User: The target is the VOC domain-containing protein from Allobranchiibius.
Target sequence: MTQNTEPHAIQGAPSYIELGVEDADRARAFYGALFGWRMNGAAGPGQASTGGLNIGIHDHDPSSLLEVFFTVHDLDSAIAKVAELGGRIVGDIHAESAEFGRWVECDDDQGVRFGLRQPAG
Starting antibody, VH and VL: VH: QVQLQQSGAELVRPGTSVKMSCKAAGYNITYGIIGWIKQRPGHGLEWIGDILLYFSITNYNEKFKVKATLTADTSSVTAYMQLSSLTSEDSAIYYCTRDYYHLLDYWGQGTLVTVSA VL: DIVMTQSPSSLAMSVGQKVTLSCKSSQSLLNSNGRKAYLAWYQQKPGQSPKMLVYFVSYRASGVPDRFIGSGSGTDFTLTISSVQAEDLADYFCQQEKRFTMTFGAGTKLELK
The structures and binding effects discussed here are all computed, not measured, so experiments might show something different. Suppose VH Y100I + VH Y101W + VL R99Y were present in this starting design, changing two neighbours in CDR-H3 and one residue in CDR-L3. Would it become a poorer binder of the target?

Expert: Yes, a poorer one is predicted. In the starting design, VH Y100 packs against target G91 and D92. VH Y101 lies against V90, G91, E105 and R113, hydrogen-bonds to E105, and pairs backbone to backbone with V90. VL R99 hydrogen-bonds to the backbone of D109. The model can't place the variant reliably, so its new contacts are unknown. One possible reason is that isoleucine and tryptophan both lack tyrosine's hydroxyl, but three changes came together and none can be singled out. The starting design remains the incumbent.

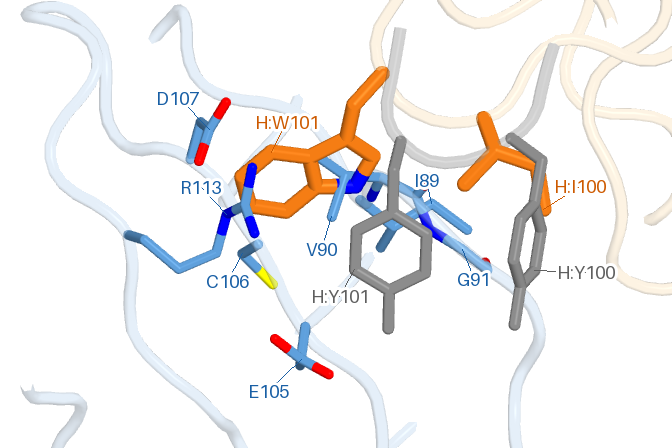
VH Y101W and Y100I laid onto the earlier design's pose near target I89, V90, G91, E105, C106, D107 and R113, with old side chains gray, new ones orange and target residues blue. The close-ups each come from a single predicted structure, whose polar contacts are dashed; some don't hold up in repeat predictions, and the text doesn't count them.

User: Rate VH Y101F + VL F56G + VL R99T as positive, negative or null for affinity. The first is in CDR-H3, the second in CDR-L2, the third in CDR-L3.

Expert: Negative, most likely, going by the predictions. Y101F keeps the aromatic ring but removes the hydroxyl, in a residue that hydrogen-bonds to target E105. VL F56 packs on target P62, and glycine has no side chain to replace it. R99T swaps a long, charged side chain that reaches the backbone of D109 for a short, neutral one. The variant's own pose is too uncertain to read, so a loss of contacts is only an inference, and it can't be pinned on one change. The incumbent stays.

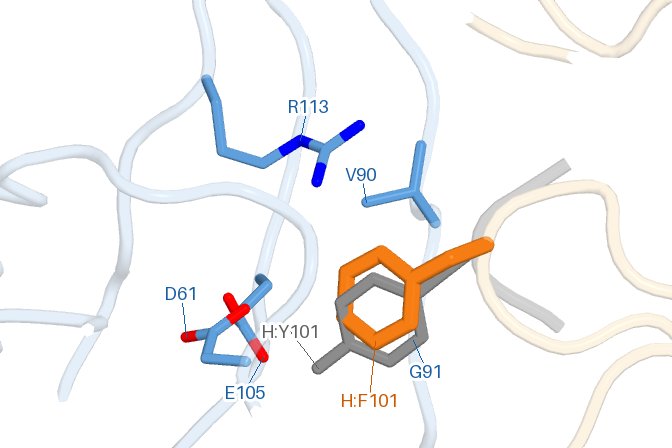
VH Y101F near target D61, V90, G91, E105 and R113.

User: Might the VH R98K + VL N33Y + VL Y38F variant be expected to bind the target more poorly? That is one CDR-H3 change and two in CDR-L1.

Expert: No; binding is predicted to be similar. VH R98 has only slight contact with target D92, while K98 forms a salt bridge with it. VL N33 makes light contact with G111 and V112, and Y33 packs on V112. Against that, VL Y38 gives up its hydrogen bond to R113, since phenylalanine has no hydroxyl, and F38 finds no lasting contact. Perhaps the gains and the loss offset each other. With no predicted advantage, none of the three is carried forward.

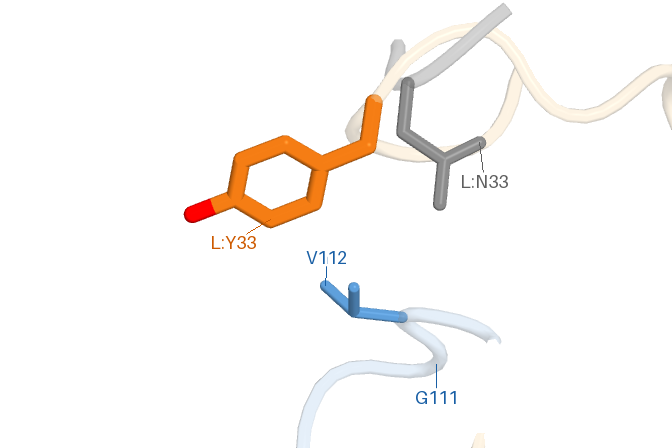
VL N33Y near target G111 and V112.

User: Does VH F55Y + VH Y101F + VL R35S cost us anything in binding to the target? These sit in CDR-H2, CDR-H3 and CDR-L1.

Expert: Yes, the prediction is that binding is lost. VH F55 packs on target D76 and I79, and tyrosine would bring a polar hydroxyl to that contact. Y101F again removes the hydroxyl from the residue that bonds to E105. VL R35 packs on S63 but also lies near R113, another positive charge, so serine would relieve some repulsion while giving up bulk. The variant has no dependable modelled pose, so the cause stays open among the three. The incumbent is unchanged.

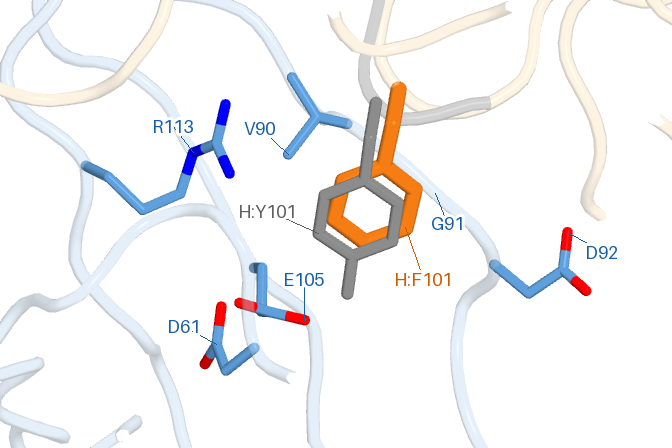
VH Y101F near target D61, V90, G91, D92, E105 and R113.

User: After VH Y101F + VL Y59P + VL F100Y, does the binder bind the target more or less avidly? Here CDR-H3 changes along with CDR-L2 and CDR-L3.

Expert: Less avidly, it seems from the predictions. VL Y59 hydrogen-bonds to target E22 and packs on P62; proline can't supply that hydroxyl. VL F100 packs on G87, R88 and D107, and tyrosine would keep its ring while adding a hydroxyl. Y101F has now appeared in three losing combinations, which makes the missing hydroxyl a reasonable suspect, though it has never been tested alone. This variant's pose is also unclear. Nothing is carried forward.

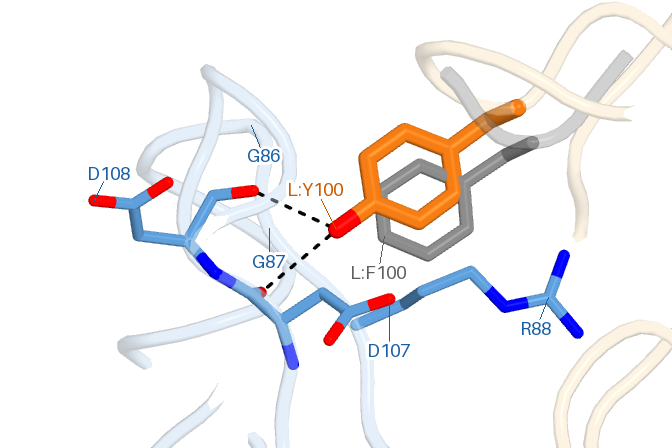
VL F100Y near target G86, G87, R88, D107 and D108.

User: Suppose VH Y31A + VL Y59F + VL F100G were present. Would this binder become a poorer binder of the target? The changes fall in CDR-H1, CDR-L2 and CDR-L3.

Expert: No, about as good as before, by prediction. VH A31 still packs on target I93, as Y31 does. VL F59 loses the hydrogen bond to E22 but keeps its packing on P62. VL G100 retains only slight contact with R88, where F100 packs on G87, R88 and D107. Meanwhile VH H102 begins to pack on R88, which may compensate in part. The large ring at VL 100 therefore looks less essential than its contacts suggest. The incumbent still stands.

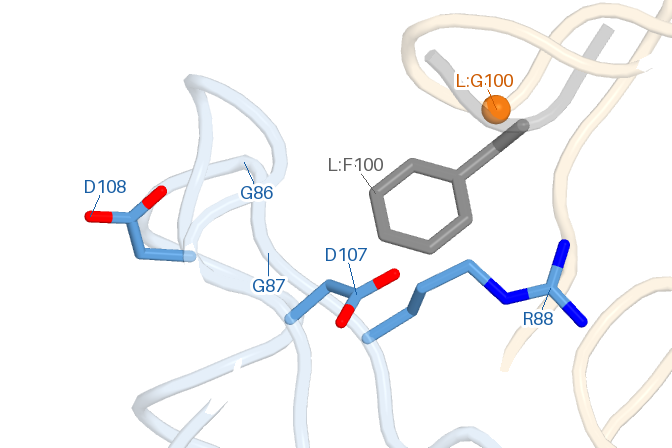
VL F100G near target G86, G87, R88, D107 and D108.

User: Rate VH F55L + VH N59Y as positive, negative or null for affinity. Both are in CDR-H2.

Expert: Positive, most likely, and the predicted gain is large. L55 packs on target D76 and I79 just as F55 does. The clearer difference is at 59, where N59 has little contact with R88 and Y59 packs on it. A flat aromatic ring suits an arginine side chain, so this is a plausible source of the gain, though the two changes aren't separated here. Around them, VH Y31 gains a backbone-to-backbone hydrogen bond with I93, L52 packs on I93, and Y54 hydrogen-bonds to D76, while I57 gives up A83. Both changes are carried forward in a new incumbent.

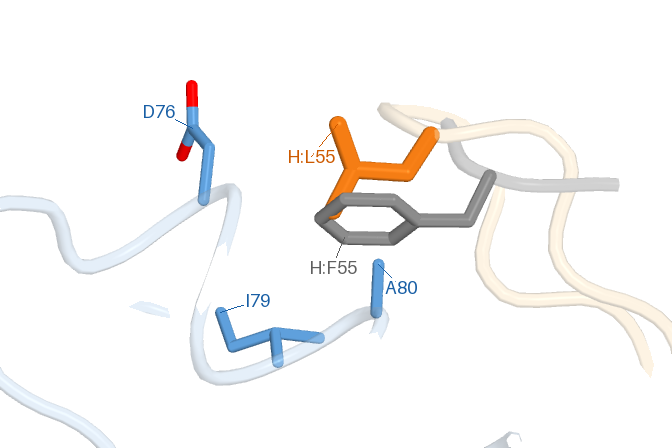
VH F55L near target D76, I79 and A80.

User: Might the VH G32S + VL K36N + VL F100T variant be expected to bind the target more poorly than this incumbent? The positions are in CDR-H1, CDR-L1 and CDR-L3.

Expert: No; it should bind better, according to the predictions. VH S32 gains a hydrogen bond to target D92, which G32 only brushes. VL K36 has no lasting contact, whereas N36 packs on P62 and hydrogen-bonds to its backbone. VL T100 keeps packing on R88 but drops G87 and D107. Elsewhere, VH Y59 now hydrogen-bonds to the backbone of I89, R98 forms a salt bridge with D92, and H102 packs on R88 instead of V90. VH Y27 loses its hydrogen bond to D92, and VL R35 is no longer crowded by R113. Added polar contacts may explain the gain, with no single change earning the credit. All three join the incumbent.

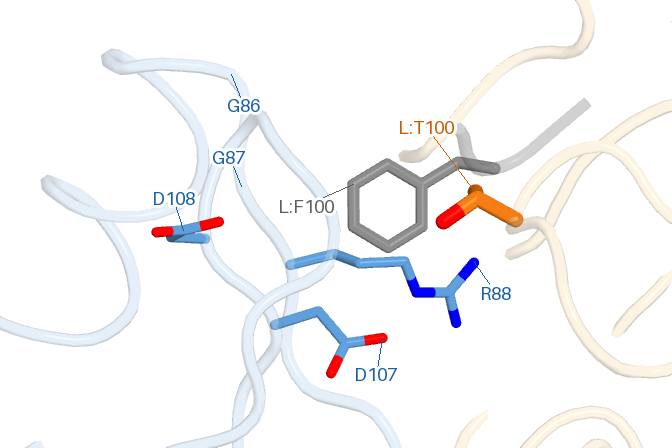
VL F100T near target G86, G87, R88, D107 and D108.

User: Does VH Y59N + VH Y101H cost us anything in binding to the target? One is in CDR-H2, the other in CDR-H3.

Expert: Yes, a large loss is predicted. N59 only grazes target G87 and R88, so the packing on R88 and the hydrogen bond to the backbone of I89 both go. H101 holds up better: it keeps its backbone pairing with V90 and its hydrogen bond to E105, and adds one to R113, though it no longer packs on G91. VH Y100 picks up G91, while H102 lets go of R88. Weaker contact with R88 is the likeliest reason, which points towards position 59 without proving it. The incumbent keeps Y59 and Y101.

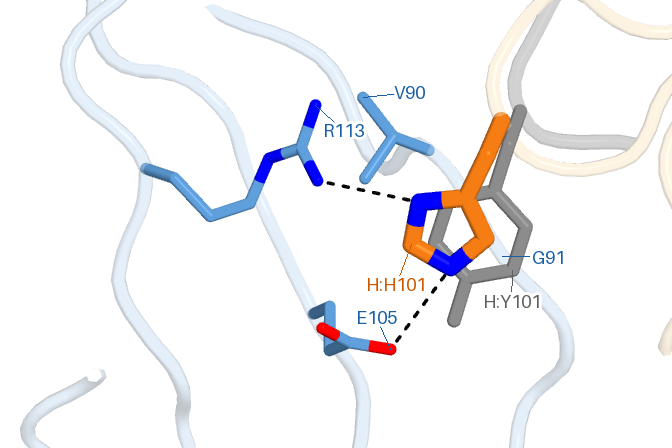
VH Y101H near target V90, G91, E105 and R113.

User: After VH Y100D + VL T100F, does the binder bind the target more or less avidly? These are in CDR-H3 and CDR-L3.

Expert: Less avidly, it seems from the predictions. VH Y100 packs on target D92, but D100 puts a second negative charge near it, and like charges repel. VL F100 regains packing on G87, R88 and D107, where T100 touches R88 alone, yet that wider contact doesn't rescue the pair. The repulsion is a fair inference, but the return of phenylalanine could also contribute. The incumbent holds.

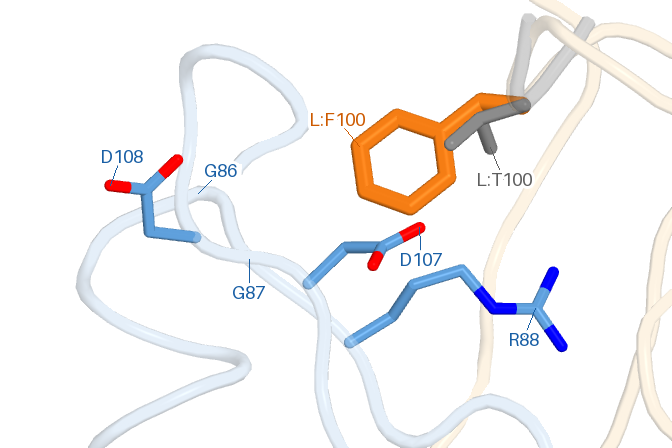
VL T100F near target G86, G87, R88, D107 and D108.

User: Suppose VH D50N + VH Y101E were present. Would this binder become a poorer binder of the target? The changes are in CDR-H2 and CDR-H3.

Expert: Yes, a much poorer one is predicted. VH D50 packs on target R88 and forms a salt bridge with it; neutral N50 can't, and it finds no steady contact. E101 gains a salt bridge with R113 and keeps the backbone pairing with V90, but its negative charge sits close to that of E105, where Y101 had made a hydrogen bond. H102 also loses R88. Both changes disturb the charge balance, so either or both may be to blame. The incumbent is unchanged.

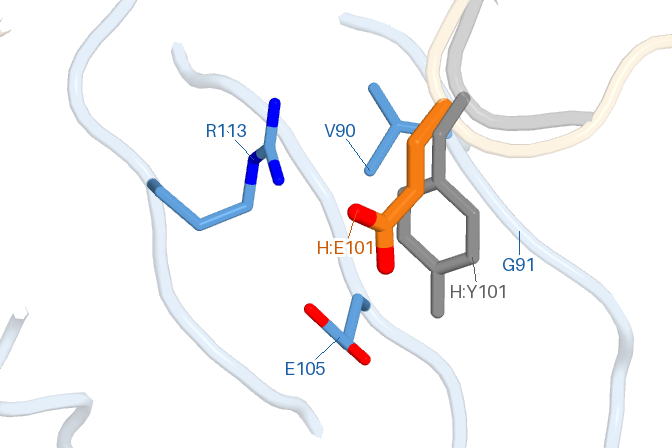
VH Y101E near target V90, G91, E105 and R113.

User: Rate VH Y54N + VH Y100H + VH Y101Q as positive, negative or null for affinity. The first is in CDR-H2, the others in CDR-H3.

Expert: Negative, most likely, with a large predicted loss. Y54 hydrogen-bonds to target D76 and packs on D76 and I93; N54 hardly meets I93. Y100 packs on D92, while H100 makes only light contact with V90, G91 and D92. Q101 retains the backbone pairing with V90, some packing there and the hydrogen bond to E105, but not the packing on G91 and E105. Losing three aromatic tyrosines at once probably thins the packing, though their shares can't be divided. None is kept.

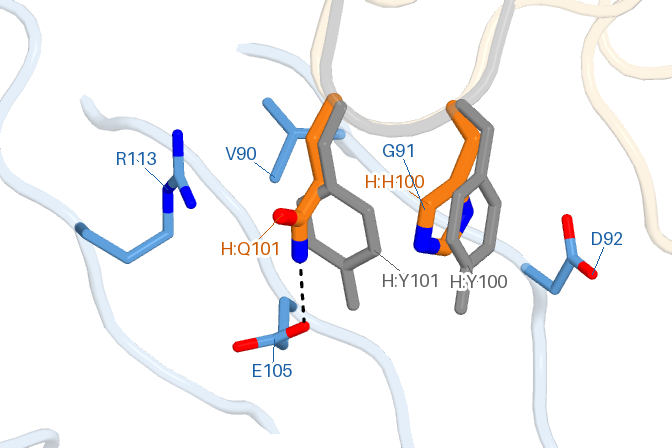
VH Y101Q and Y100H near target V90, G91, D92, E105 and R113.

User: Might the VH D50L + VH Y100H + VL F56T variant be expected to bind the target more poorly? That covers CDR-H2, CDR-H3 and CDR-L2.

Expert: Yes, poorer binding is expected from the predictions. L50 can't form a salt bridge and barely meets target R88. H100 again has only light contact with V90, G91 and D92, and T56 loses the packing on P62. VH H102 gains a hydrogen bond to R88, which evidently isn't enough. The lost charge pairing at 50 is a likely contributor, but it arrives alongside two other weakened positions. The incumbent carries on.

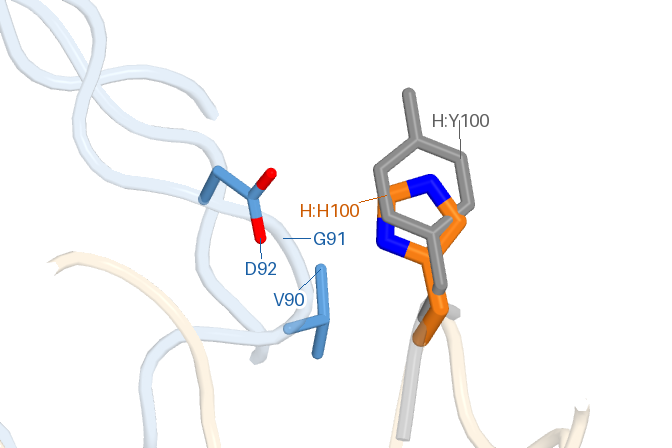
VH Y100H near target V90, G91 and D92.

User: Does VH Y59N + VL T101P cost us anything in binding to the target? One is in CDR-H2 and the other in CDR-L3.

Expert: Yes, a large loss is predicted. N59 again gives up the packing on target R88 and the hydrogen bond to the backbone of I89. VL 101 has no steady target contact as threonine or as proline. Nearby, VL T100 loses R88 and VH Y101 loses its backbone pairing with V90, while Y100 gains G91 and H102 gains V90. Losing Y59 is the more likely cause, because Y59N also featured in an earlier heavy loss with a different partner. Proline could still disturb its loop, so some doubt remains. Y59 and T101 stay in the incumbent.

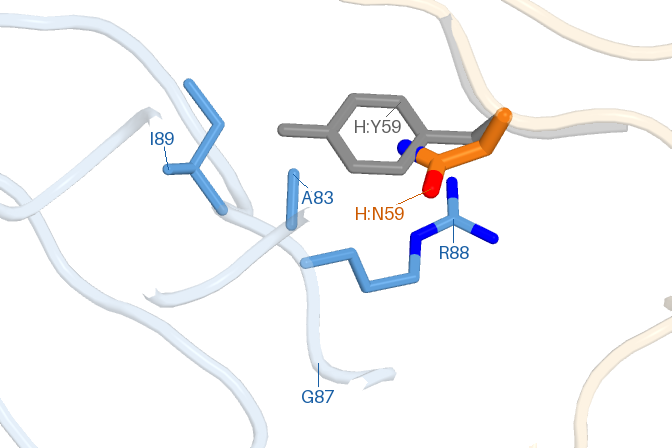
VH Y59N near target A83, G87, R88 and I89.

User: After VH D99N + VH Y101H + VH H102Y, does the binder bind the target more or less avidly? All three are in CDR-H3.

Expert: More avidly, it seems from the predictions. Y102 packs on target R88 and V90 and hydrogen-bonds to D107, where H102 packs on R88 alone. H101 keeps the backbone pairing with V90, the packing there and the hydrogen bond to E105, but releases G91 and E105 as packing partners. Y100 takes up G91. Position 99 has little contact either way. The larger aromatic residue at 102 may account for the gain, though the trio wasn't split. All three are carried forward, making this the new incumbent.

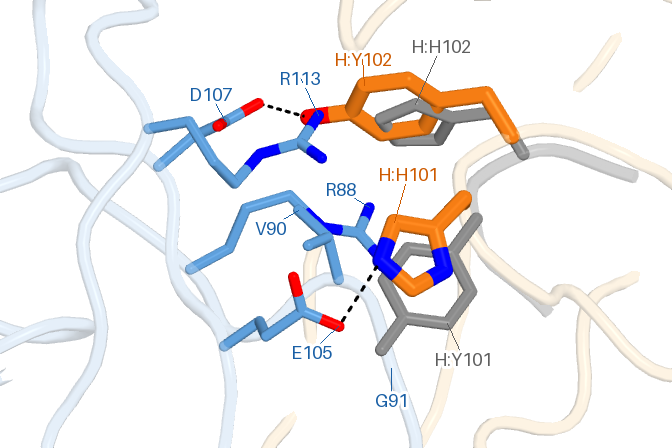
VH Y101H and H102Y near target R88, V90, G91, E105, D107 and R113.

User: Suppose VH S32G + VH Y100D + VL E97T were present. Would this binder become a poorer binder of the target? They lie in CDR-H1, CDR-H3 and CDR-L3.

Expert: No, about as good as before, by prediction. G32 loses the hydrogen bond to target D92, and D100 only skims V90 and G91, where Y100 packs on G91 and D92. VL 97 has no steady contact before or after. In partial return, VH I33 packs on G91, D50 packs on R88, and H101 adds a hydrogen bond to the backbone of V90, though Y54 leaves I93. Those shifts may balance the losses. The incumbent keeps its own residues.

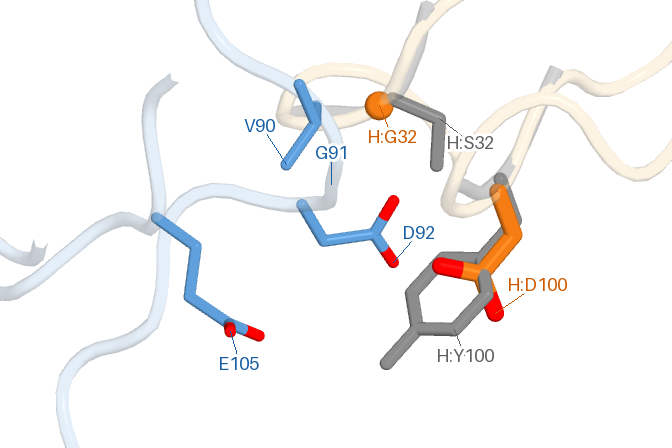
VH Y100D and S32G near target V90, G91, D92 and E105.

User: Rate VH S32G + VH I34L + VH S56G as positive, negative or null for affinity. Two are in CDR-H1 and one is in CDR-H2.

Expert: Null, most likely, on the predictions. The hydrogen bond from S32 to target D92 is lost again, but I34 and S56 have no steady target contact, and neither do their replacements. The S32 bond may simply add little, since VH R98 also engages D92 through a salt bridge. The incumbent is retained.

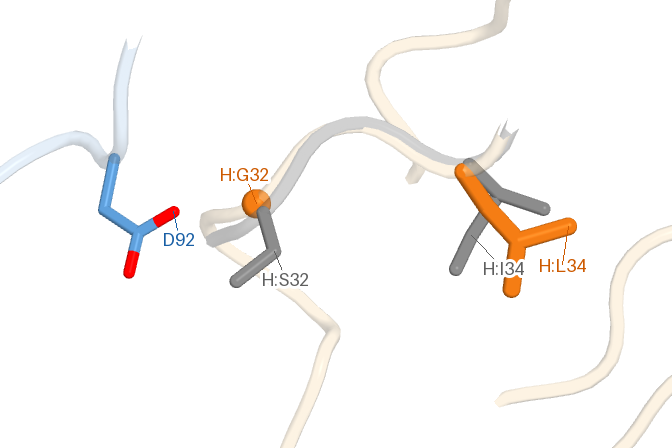
VH S32G and I34L near target D92.

User: So which design stands as the overall best?

Expert: The incumbent formed by D99N + Y101H + H102Y in VH. It also carries VH G32S, F55L and N59Y, and VL K36N and F100T. It is predicted to bind far better than the starting design.
Best design, VH and VL: VH: QVQLQQSGAELVRPGTSVKMSCKAAGYNITYSIIGWIKQRPGHGLEWIGDILLYLSITYYNEKFKVKATLTADTSSVTAYMQLSSLTSEDSAIYYCTRNYHYLLDYWGQGTLVTVSA VL: DIVMTQSPSSLAMSVGQKVTLSCKSSQSLLNSNGRNAYLAWYQQKPGQSPKMLVYFVSYRASGVPDRFIGSGSGTDFTLTISSVQAEDLADYFCQQEKRTTMTFGAGTKLELK

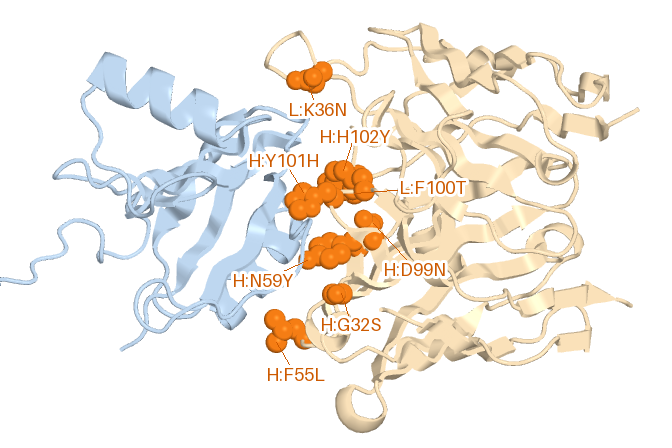
The whole final complex, target pale blue and binder pale orange, with the side chains that differ from the start as orange spheres.

User: What does this target want from a binder?

Expert: The predictions favor a VH that grips target R88 and the strand and loop beside it. VH 59 is the best-supported position: tyrosine arrives with a large gain, and both returns to asparagine bring large losses. VH 50 should stay aspartate to pair with R88, since neutral replacements lose in both combinations tried. At VH 102, tyrosine looks useful against R88, V90 and D107.

VH 55 suits a greasy side chain against D76 and I79, with leucine in the best design. VH 54 seems to merit tyrosine, though that rests on one mixed test. VH 101 is sensitive to its surroundings: phenylalanine falls short in three combinations, and histidine fails beside Y59N but succeeds beside H102Y. A hydrogen bond to E105 seems helpful there but not sufficient, as glutamine keeps it and still loses.

On the VL side, an aromatic residue at 56 against P62 is worth keeping, and asparagine at 36 may help. VL 100 doesn't need a large ring; threonine does well with less contact. The hydrogen bonds from VH S32 to D92 and from VL Y59 to E22 look dispensable.

What to avoid is adding negative charge near D92 or E105, though aspartate at VH 100 is tolerated in the later design, and stripping away the residues that hold R88. Most changes were tested in company, so these are leanings to test, not rules.